# Editing a minibinder against a RelE/ParE family toxin

The starting design is an 85-residue minibinder that lays two helices against its target, a type II toxin-antitoxin system RelE/ParE family toxin from Pseudomonadota. All complexes here are modeled, and every binding outcome is a prediction drawn from them.

Target: MKISWRPRAADDFDALITTSNSGHVAHASRDKSLVETRIQQIIRFDTLGRKTRRVGVRELHIEGTPYVVVSQRIDEEILILRMFSNGSAVQAR

Starting design: MREVSPEDARKVDPMFDYFRKQNLLRTAAELIANYLSDLAEANGGTVLLEMRDADGRVRRIPFDPRDVEAAERRLLEVLRARAAR

In silico complex, binder last:
Amino acid sequence: MKISWRPRAADDFDALITTSNSGHVAHASRDKSLVETRIQQIIRFDTLGRKTRRVGVRELHIEGTPYVVVSQRIDEEILILRMFSNGSAVQAR
Amino acid sequence: MREVSPEDARKVDPMFDYFRKQNLLRTAAELIANYLSDLAEANGGTVLLEMRDADGRVRRIPFDPRDVEAAERRLLEVLRARAAR
């Protein structure tokens, strides 16, 4: 199972980490590690994340953070499409 | 209302155990609720899960695919009770 990040999702992640941590390097590293760990768990548990109206697309809230990861499972690949903050949704759709 | 089969119910325990060990019970509740709600949709209606809490009491949790959030909240309460021991 392969995980790929779309460029927009990588930009979303960078922006969220910068905004949430107010320049504290240790907090940024911790949040980044949490997000990366939860994304790897999507491979292990295929119903992780709430279903959306789009086929194969789920939204996973990262417990302990306000972050939500939007992923799409297609065959043997998981695409990370977007990320946003649930508490102050930057990308409310 | 239909009970979750023993085969399908067995898949719940690894989901709970994995995330309980990491103190991520909200994640476990979401994962299990999504799994059971998918089963409920496939079966055309609400399914019923039986779980034992830490006291050995059997808890019966309905999963209505039309209200997954309510089922998740009920499940989270049961998982917290199970983990508190």
């Amino acid at each position: 199972m392969k995980i790929s990040w779309r460029p927009r999702a990588a930009d979303d992640f960078d922006a969220l980490i910068t905004t949430s941590n107010s320049g504290h390097v240790a907090h940024a590293s911790r949040d980044k590690s949490l997000v990366e760990t939860r994304i790897q768990q999507i491979i292990r548990f295929d119903t992780l994340g709430r279903k959306t109206r789009r086929v194969g697309v789920r939204e996973l809230h990262i417990e302990g953070t306000p972050y939500v990861v939007v992923s799409q499972r297609i065959d043997e690949e998981i695409l990370i499409l977007r990320m946003f903050s649930n508490g102050s949704a930057v990308q409310a759709r | 209302m239909r009970e979750v089969s023993p085969e399908d119910a067995r898949k719940v325990d690894p989901m709970f155990d994995y995330f309980r060990k990491q103190n991520l019970l909200r994640t476990a509740a979401e994962l299990i609720a999504n799994y059971l709600s998918d089963l409920a949709e496939a079966n055309g209606g609400t399914v019923l899960l039986e779980m034992r809490d830490a006291d050995g009491r059997v808890r019966r949790i309905p999963f209505d695919p039309r209200d997954v959030e309510a089922a998740e909240r009920r499940l989270l309460e049961v998982l917290r009770a199970r983990a508190a021991r």

On the binder's helix 1, M15, Y18 and F19 gather around target F45, while Y18 and Q22 hydrogen-bond to target Q41. Binder L24, R26 and T27 meet target E63, and helix 2 continues along the target's T47–K51 loop. Each design edits the binder and is compared with the reference, the best design so far.

## Helix 2 and the loop leading into it

Binder R26 contacts target E63, L31 rests on target F45, T47 and L48, E69 grazes target R50, and P14 has no steady contact. Does P14I+R26A+L31A+E69R weaken predicted binding?

No, it strengthens it, and this becomes the reference. Both alanines keep their positions' backbone hydrogen bonds, to target E63 and T47, so the long side chains seem dispensable. Binder F19 shifts from target Q41 to L48, and I14 makes no steady contact. R69 lies against target R50 despite their like charges, and no single edit can be credited.

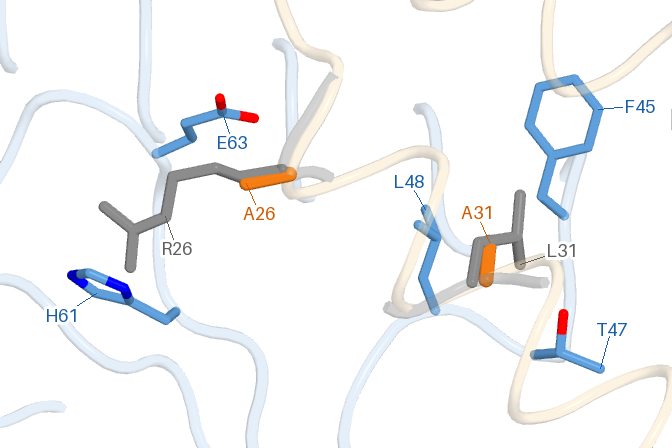
L31A and R26A near target F45, T47, L48 and E63, with old side chains gray, new ones orange and target residues blue. The close-ups each come from a single predicted structure, whose polar contacts are dashed; a bond that most other predictions lack is treated as absent in the text.

Binder M15 touches target F45, L24 lies against target R38 and E63, and A26 and T27 hydrogen-bond to that E63. Does M15L+L24Q+A26G+T27E do anything to predicted binding at all?

Yes, it weakens it greatly, leaving no reliable placement. E27 may repel target E63, and glycine may loosen the helix.

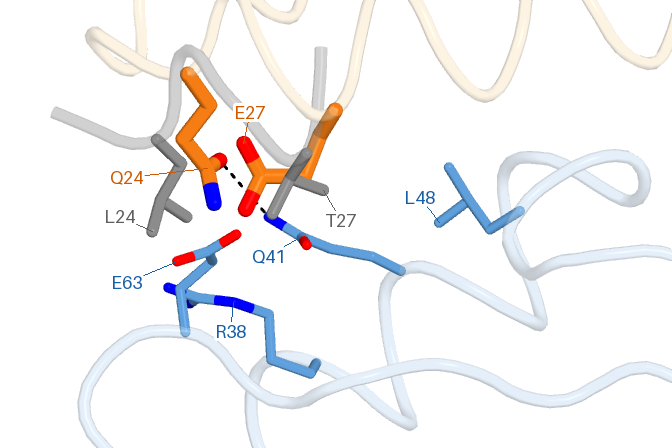
T27E and L24Q near target R38 and E63.

Binder F19 covers target F45 and L48, L24 meets target R38 and E63, and E30 and N34 hydrogen-bond to the target loop's backbone. Does the F19P+L24S+E30F+N34A variant enhance modeled binding?

No, it reduces it sharply, and the pose is uncertain. Proline probably disrupts helix 1, while alanine cannot make N34's side-chain hydrogen bonds.

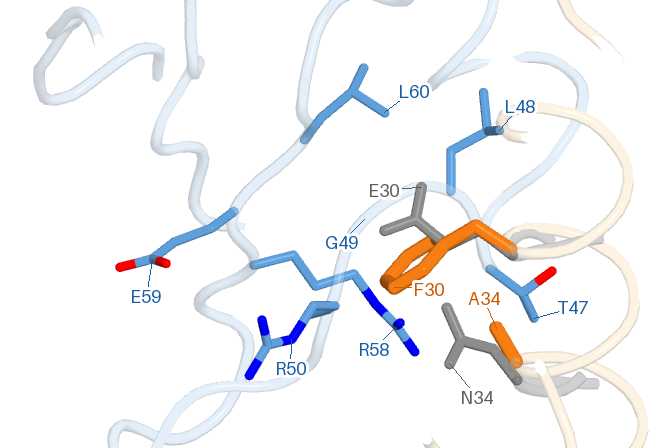
E30F and N34A, laid onto the earlier pose, near target T47, G49 and R50.

## The aromatic residues and the nearby loop

Binder Y18 bonds to target Q41 and leans on R44 and F45, while binder E41 now only brushes target K51. Could you say whether Y18S+E41M is likely to hurt the interaction?

Yes, it is predicted to hurt badly, with no dependable pose. Serine is probably too short to replace the ring.

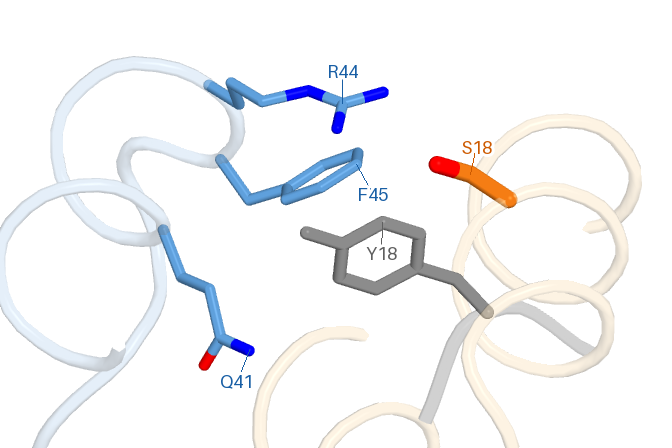
Y18S near target Q41, R44 and F45.

Beside binder L24, L25 skims target E63; Y18 sits at target Q41 and R69 at target R50. Does Y18E+L24Q+L25N+R69A weaken predicted binding?

Yes, severely, and the binder finds no settled position. Replacing a ring and both leucines with polar groups plausibly strips away nonpolar contact.

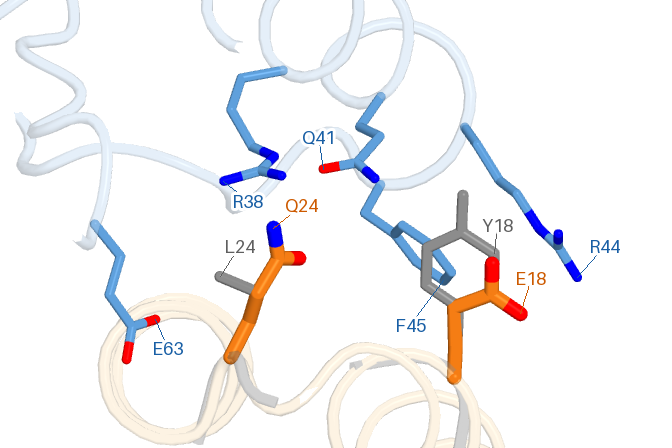
Y18E and L24Q, laid onto the earlier pose, near target R38, Q41, F45 and E63.

Binder L24 contacts target R38 and E63, and L25 is at E63's fringe. Does L24F+L25K do anything to modeled binding?

Yes, it weakens it greatly, and the placement is doubtful. Designs with glutamine or serine at 24 also fall, so leucine's shape may matter, though other edits always come along.

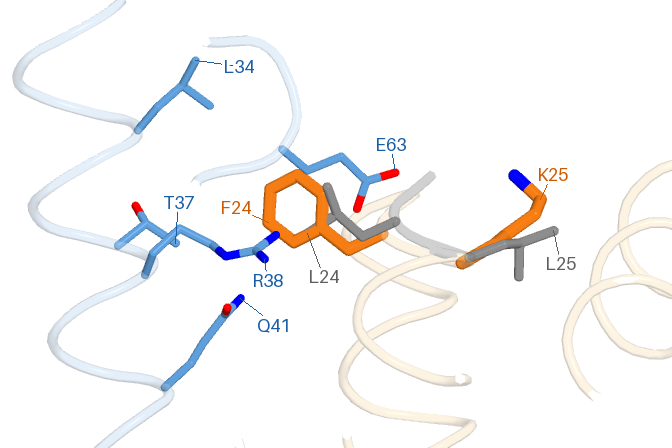
L24F and L25K near target R38, Q41 and E63.

Binder F19 spans target F45 and L48, and A26 adjoins target E63. Does the F19V+A26R variant enhance predicted binding?

No, it reduces it heavily, without a trustworthy pose. The starting design accommodates R26, so suspicion falls on valine, which is short and less suited to a helix.

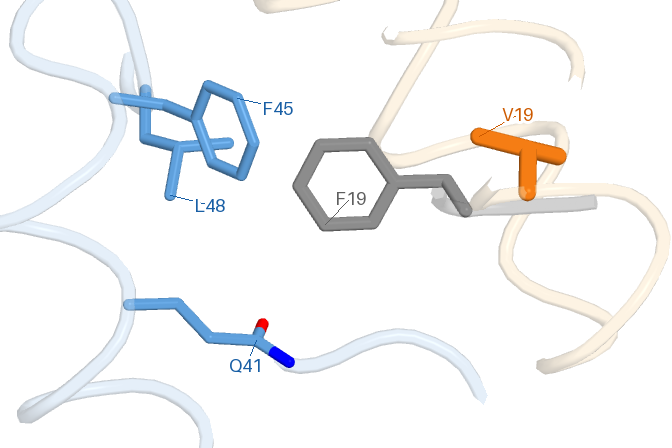
F19V, laid onto the earlier pose, near target F45 and L48.

## Along the target's F45–K51 stretch

Binder E30 hydrogen-bonds to the backbone of target G49, and Y35 rests on target T47. Is E30M+Y35N likely to hurt the interaction?

Yes, it likely does, and the pose becomes uncertain. Asparagine may cover T47 poorly or destabilize helix 2, but methionine's part cannot be separated.

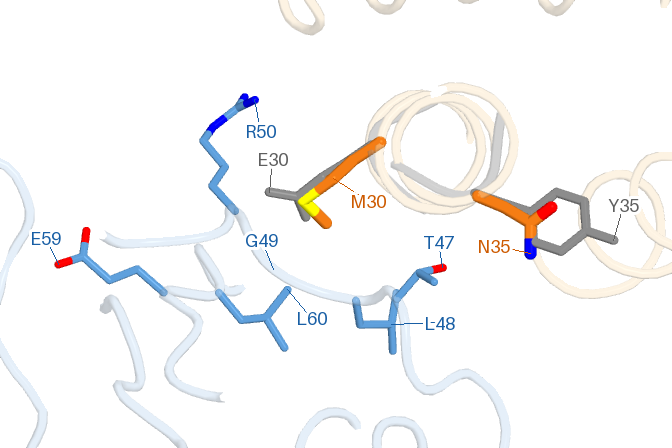
E30M and Y35N near target T47, G49 and R50.

Binder F19 lies on target F45 and L48, and binder E41 is marginally near target K51. Does F19L+E41F weaken predicted binding?

Yes, it does. L19 keeps target F45 but loses L48, and F41 finds no steady partner. Binder T27 newly touches target I42 and L48, and E30 also reaches L48, apparently without making up for the smaller side chain at 19.

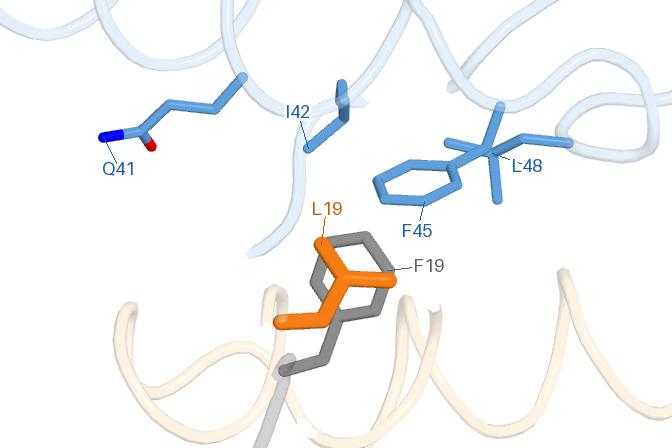
F19L near target I42, F45 and L48.

Binder A26 and A31 make backbone hydrogen bonds to target E63 and T47, respectively. Does A26Q+A31K do anything to predicted binding?

Yes, it weakens it markedly, and no convincing pose emerges. Lysine may bury a charge beside nonpolar target F45 and L48.

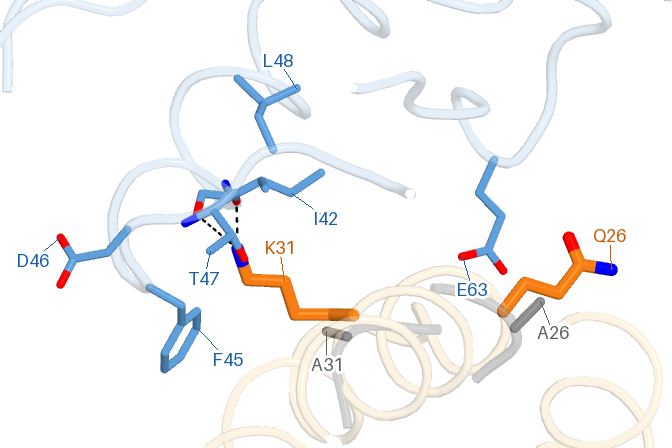
A31K and A26Q near target F45, T47, L48 and E63.

Binder Y18 holds target Q41, R44 and F45, while A31 bonds to target T47. Does the Y18S+A31Q variant enhance modeled binding?

No, it reduces it greatly, with the placement unresolved. Y18S accompanies another large drop above, so glutamine's own effect is unclear.

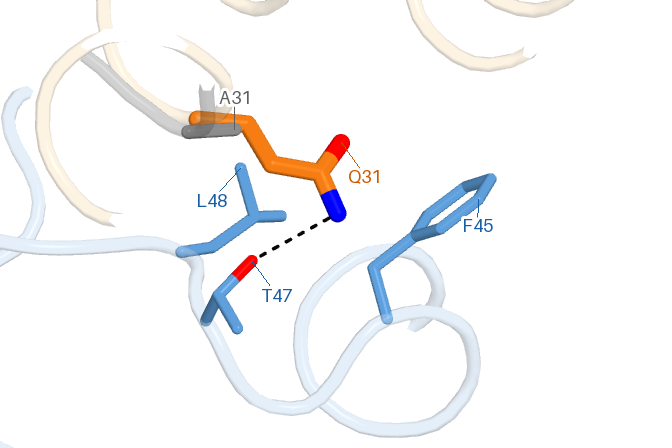
A31Q near target F45, T47 and L48.

Binder E30 meets target G49, and Y35 meets target T47. Could you tell me whether E30L+Y35L is likely to hurt the interaction?

No, it is predicted to help a great deal, and this becomes the reference. L30 gives up the hydrogen bond but lies against target G49 and R50, while L35 only grazes T47. Leucine favors helices and may fit this loop better than the methionine and asparagine tried earlier, though neither edit is isolated.

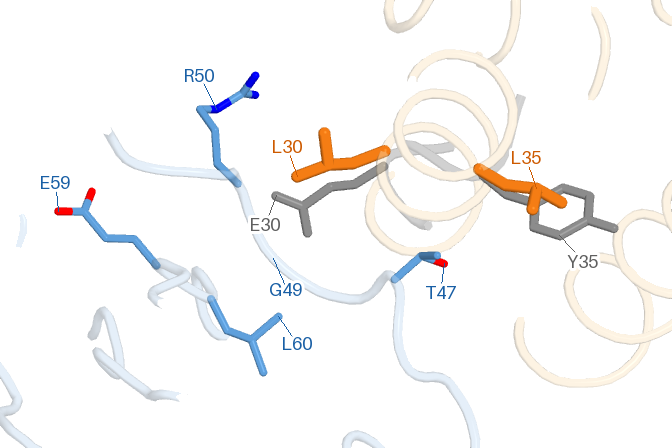
E30L and Y35L near target T47, G49 and R50.

Binder I14 lightly touches target R44 and F45, as L35 does target T47. Does I14W+L35S weaken predicted binding?

Yes, by a lot. W14 presses on R44 and F45 and S35 hydrogen-bonds to T47, while binder Y18 stops resting against target Q41. Added contacts need not help: tryptophan may crowd Y18, and serine, like asparagine, may suit position 35 poorly.

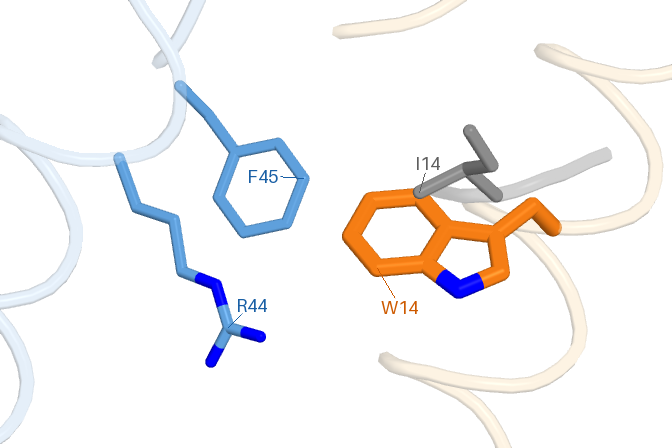
I14W near target R44 and F45.

## The helices and the scaffold behind them

Binder F19 and A31 touch target L48, T27 bonds to target E63, and D38 forms a salt bridge with target K51. Does F19T+T27N+A31S+D38E do anything to modeled binding?

Yes, it weakens it greatly, leaving the pose in doubt. Three edits look conservative, so losing the F19 ring is the likeliest cause, though unproven.

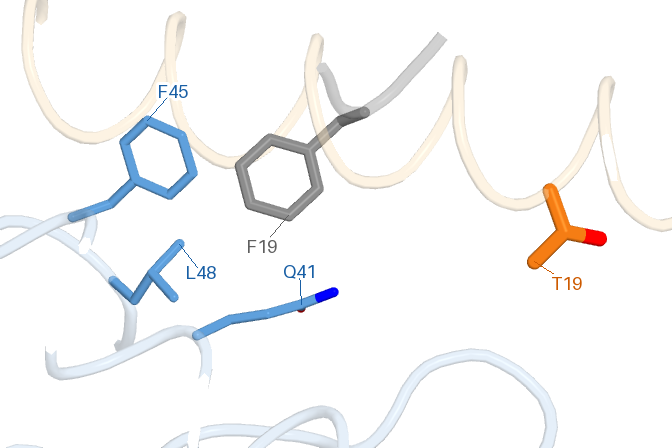
F19T, laid onto the earlier pose, near target F45 and L48.

Binder M15 and F19 flank target F45, A26 now just skims target E63, and E72 pairs with target R50. Does the M15L+F19R+A26P+E72K variant enhance predicted binding?

No, it reduces it steeply, and the binder cannot be placed with confidence. R19 would bring charge to a nonpolar patch, and K72 would turn a salt bridge into repulsion.

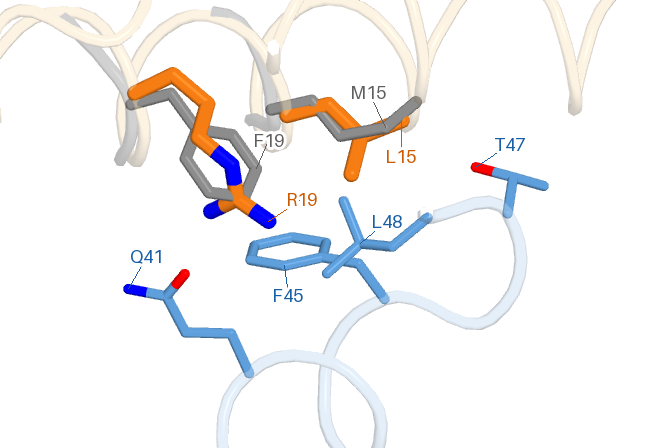
F19R and M15L, laid onto the earlier pose, near target F45 and L48.

Binder A54, in a loop, and F63, in a strand, have no steady target contact. Is A54G+F63V likely to hurt the interaction?

No, it should actually help, according to the prediction, and this becomes the reference. Neither new residue steadily touches the target, so contacts do not explain the gain.

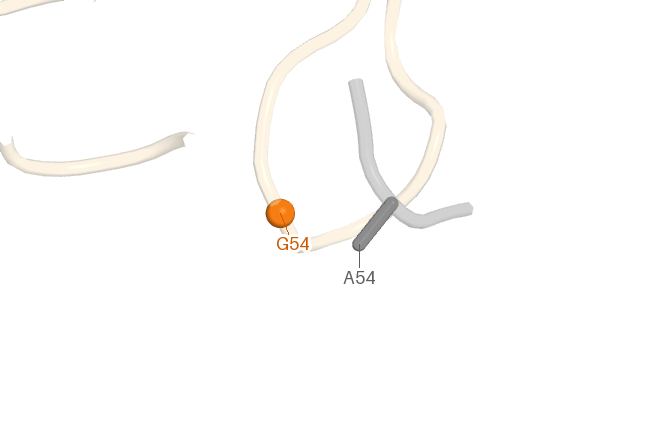
A54G, with the old binder laid onto the new pose and no target residue close enough to draw.

## Helix 1 at target Q41 and F45

Binder S5 has no steady contact, whereas Y18 engages target Q41, R44 and F45. Does S5A+Y18H weaken predicted binding?

No, it looks unaffected, and the reference stays. A5 remains off the interface. H18 rests only on F45 but keeps the Q41 hydrogen bond, suggesting that a polar ring suffices.

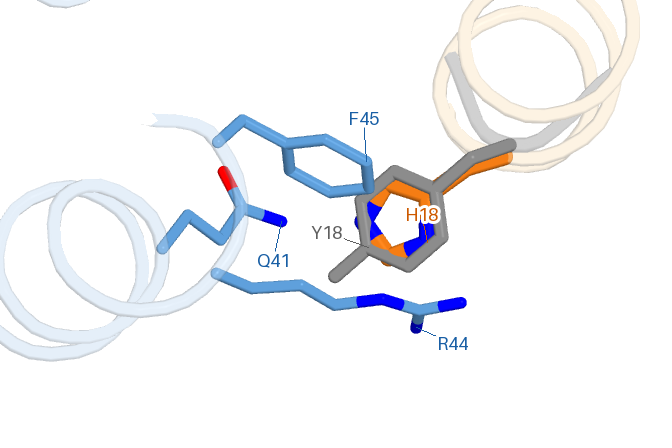
Y18H near target Q41, R44 and F45.

Binder F19 contacts target F45 and L48, and D38 pairs with target K51. Does F19Y+D38P do anything to modeled binding?

Yes, it weakens it drastically, with no secure pose. Proline removes the salt bridge and probably distorts helix 2, so tyrosine's hydroxyl cannot be judged separately.

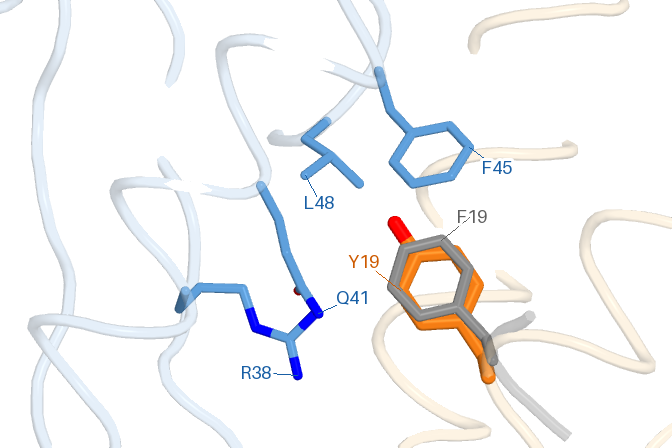
F19Y near target Q41, F45 and L48.

Binder K11 makes no steady contact, and Y18 still meets target Q41, R44 and F45. Does the K11R+Y18H variant enhance predicted binding?

No, it is essentially unaltered, and the reference stays. R11 finds no partner, and H18 again keeps the Q41 bond and F45 contact, which may be what matters here.

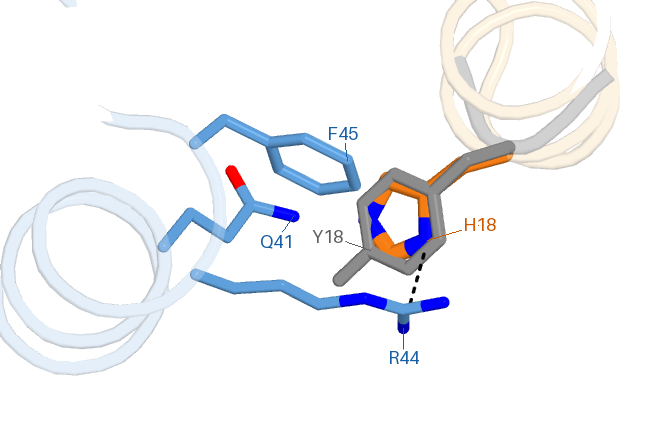
Y18H near target Q41, R44 and F45.

## What the target wants

The best design carries P14I+R26A+E30L+L31A+Y35L+A54G+F63V+E69R. It is predicted to bind far better than the start, with a confidently modeled interface.

Final design: MREVSPEDARKVDIMFDYFRKQNLLATAALAIANLLSDLAEANGGTVLLEMRDGDGRVRRIPVDPRDVRAAERRLLEVLRARAAR

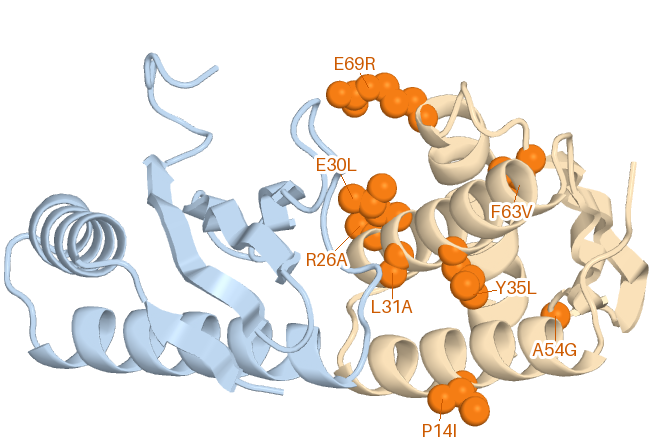
The final complex, with the target pale blue, the binder pale orange and side chains that differ from the start as orange spheres.

The predictions favor nonpolar cover for target F45 and L48, from binder M15, F19 and a small A31. Every design replacing F19 fares worse, though always alongside other edits. Target Q41 is best met by binder Q22 and a hydrogen-bonding ring at 18, tyrosine or histidine.

Around target E63, the predictions favor binder L24 and T27, with alanine sufficient at 26. Along the target's T47–K51 loop, they favor leucines at binder 30 and 35, N34 for backbone hydrogen bonds, and acidic D38 and E72 opposite target K51 and R50.

They argue against prolines in the contacting stretches of helix, an acid facing target E63, polar or charged residues at binder 19 and 31, and small polar ones at 18 and 35. Because edits come in groups, each of these preferences remains an inference.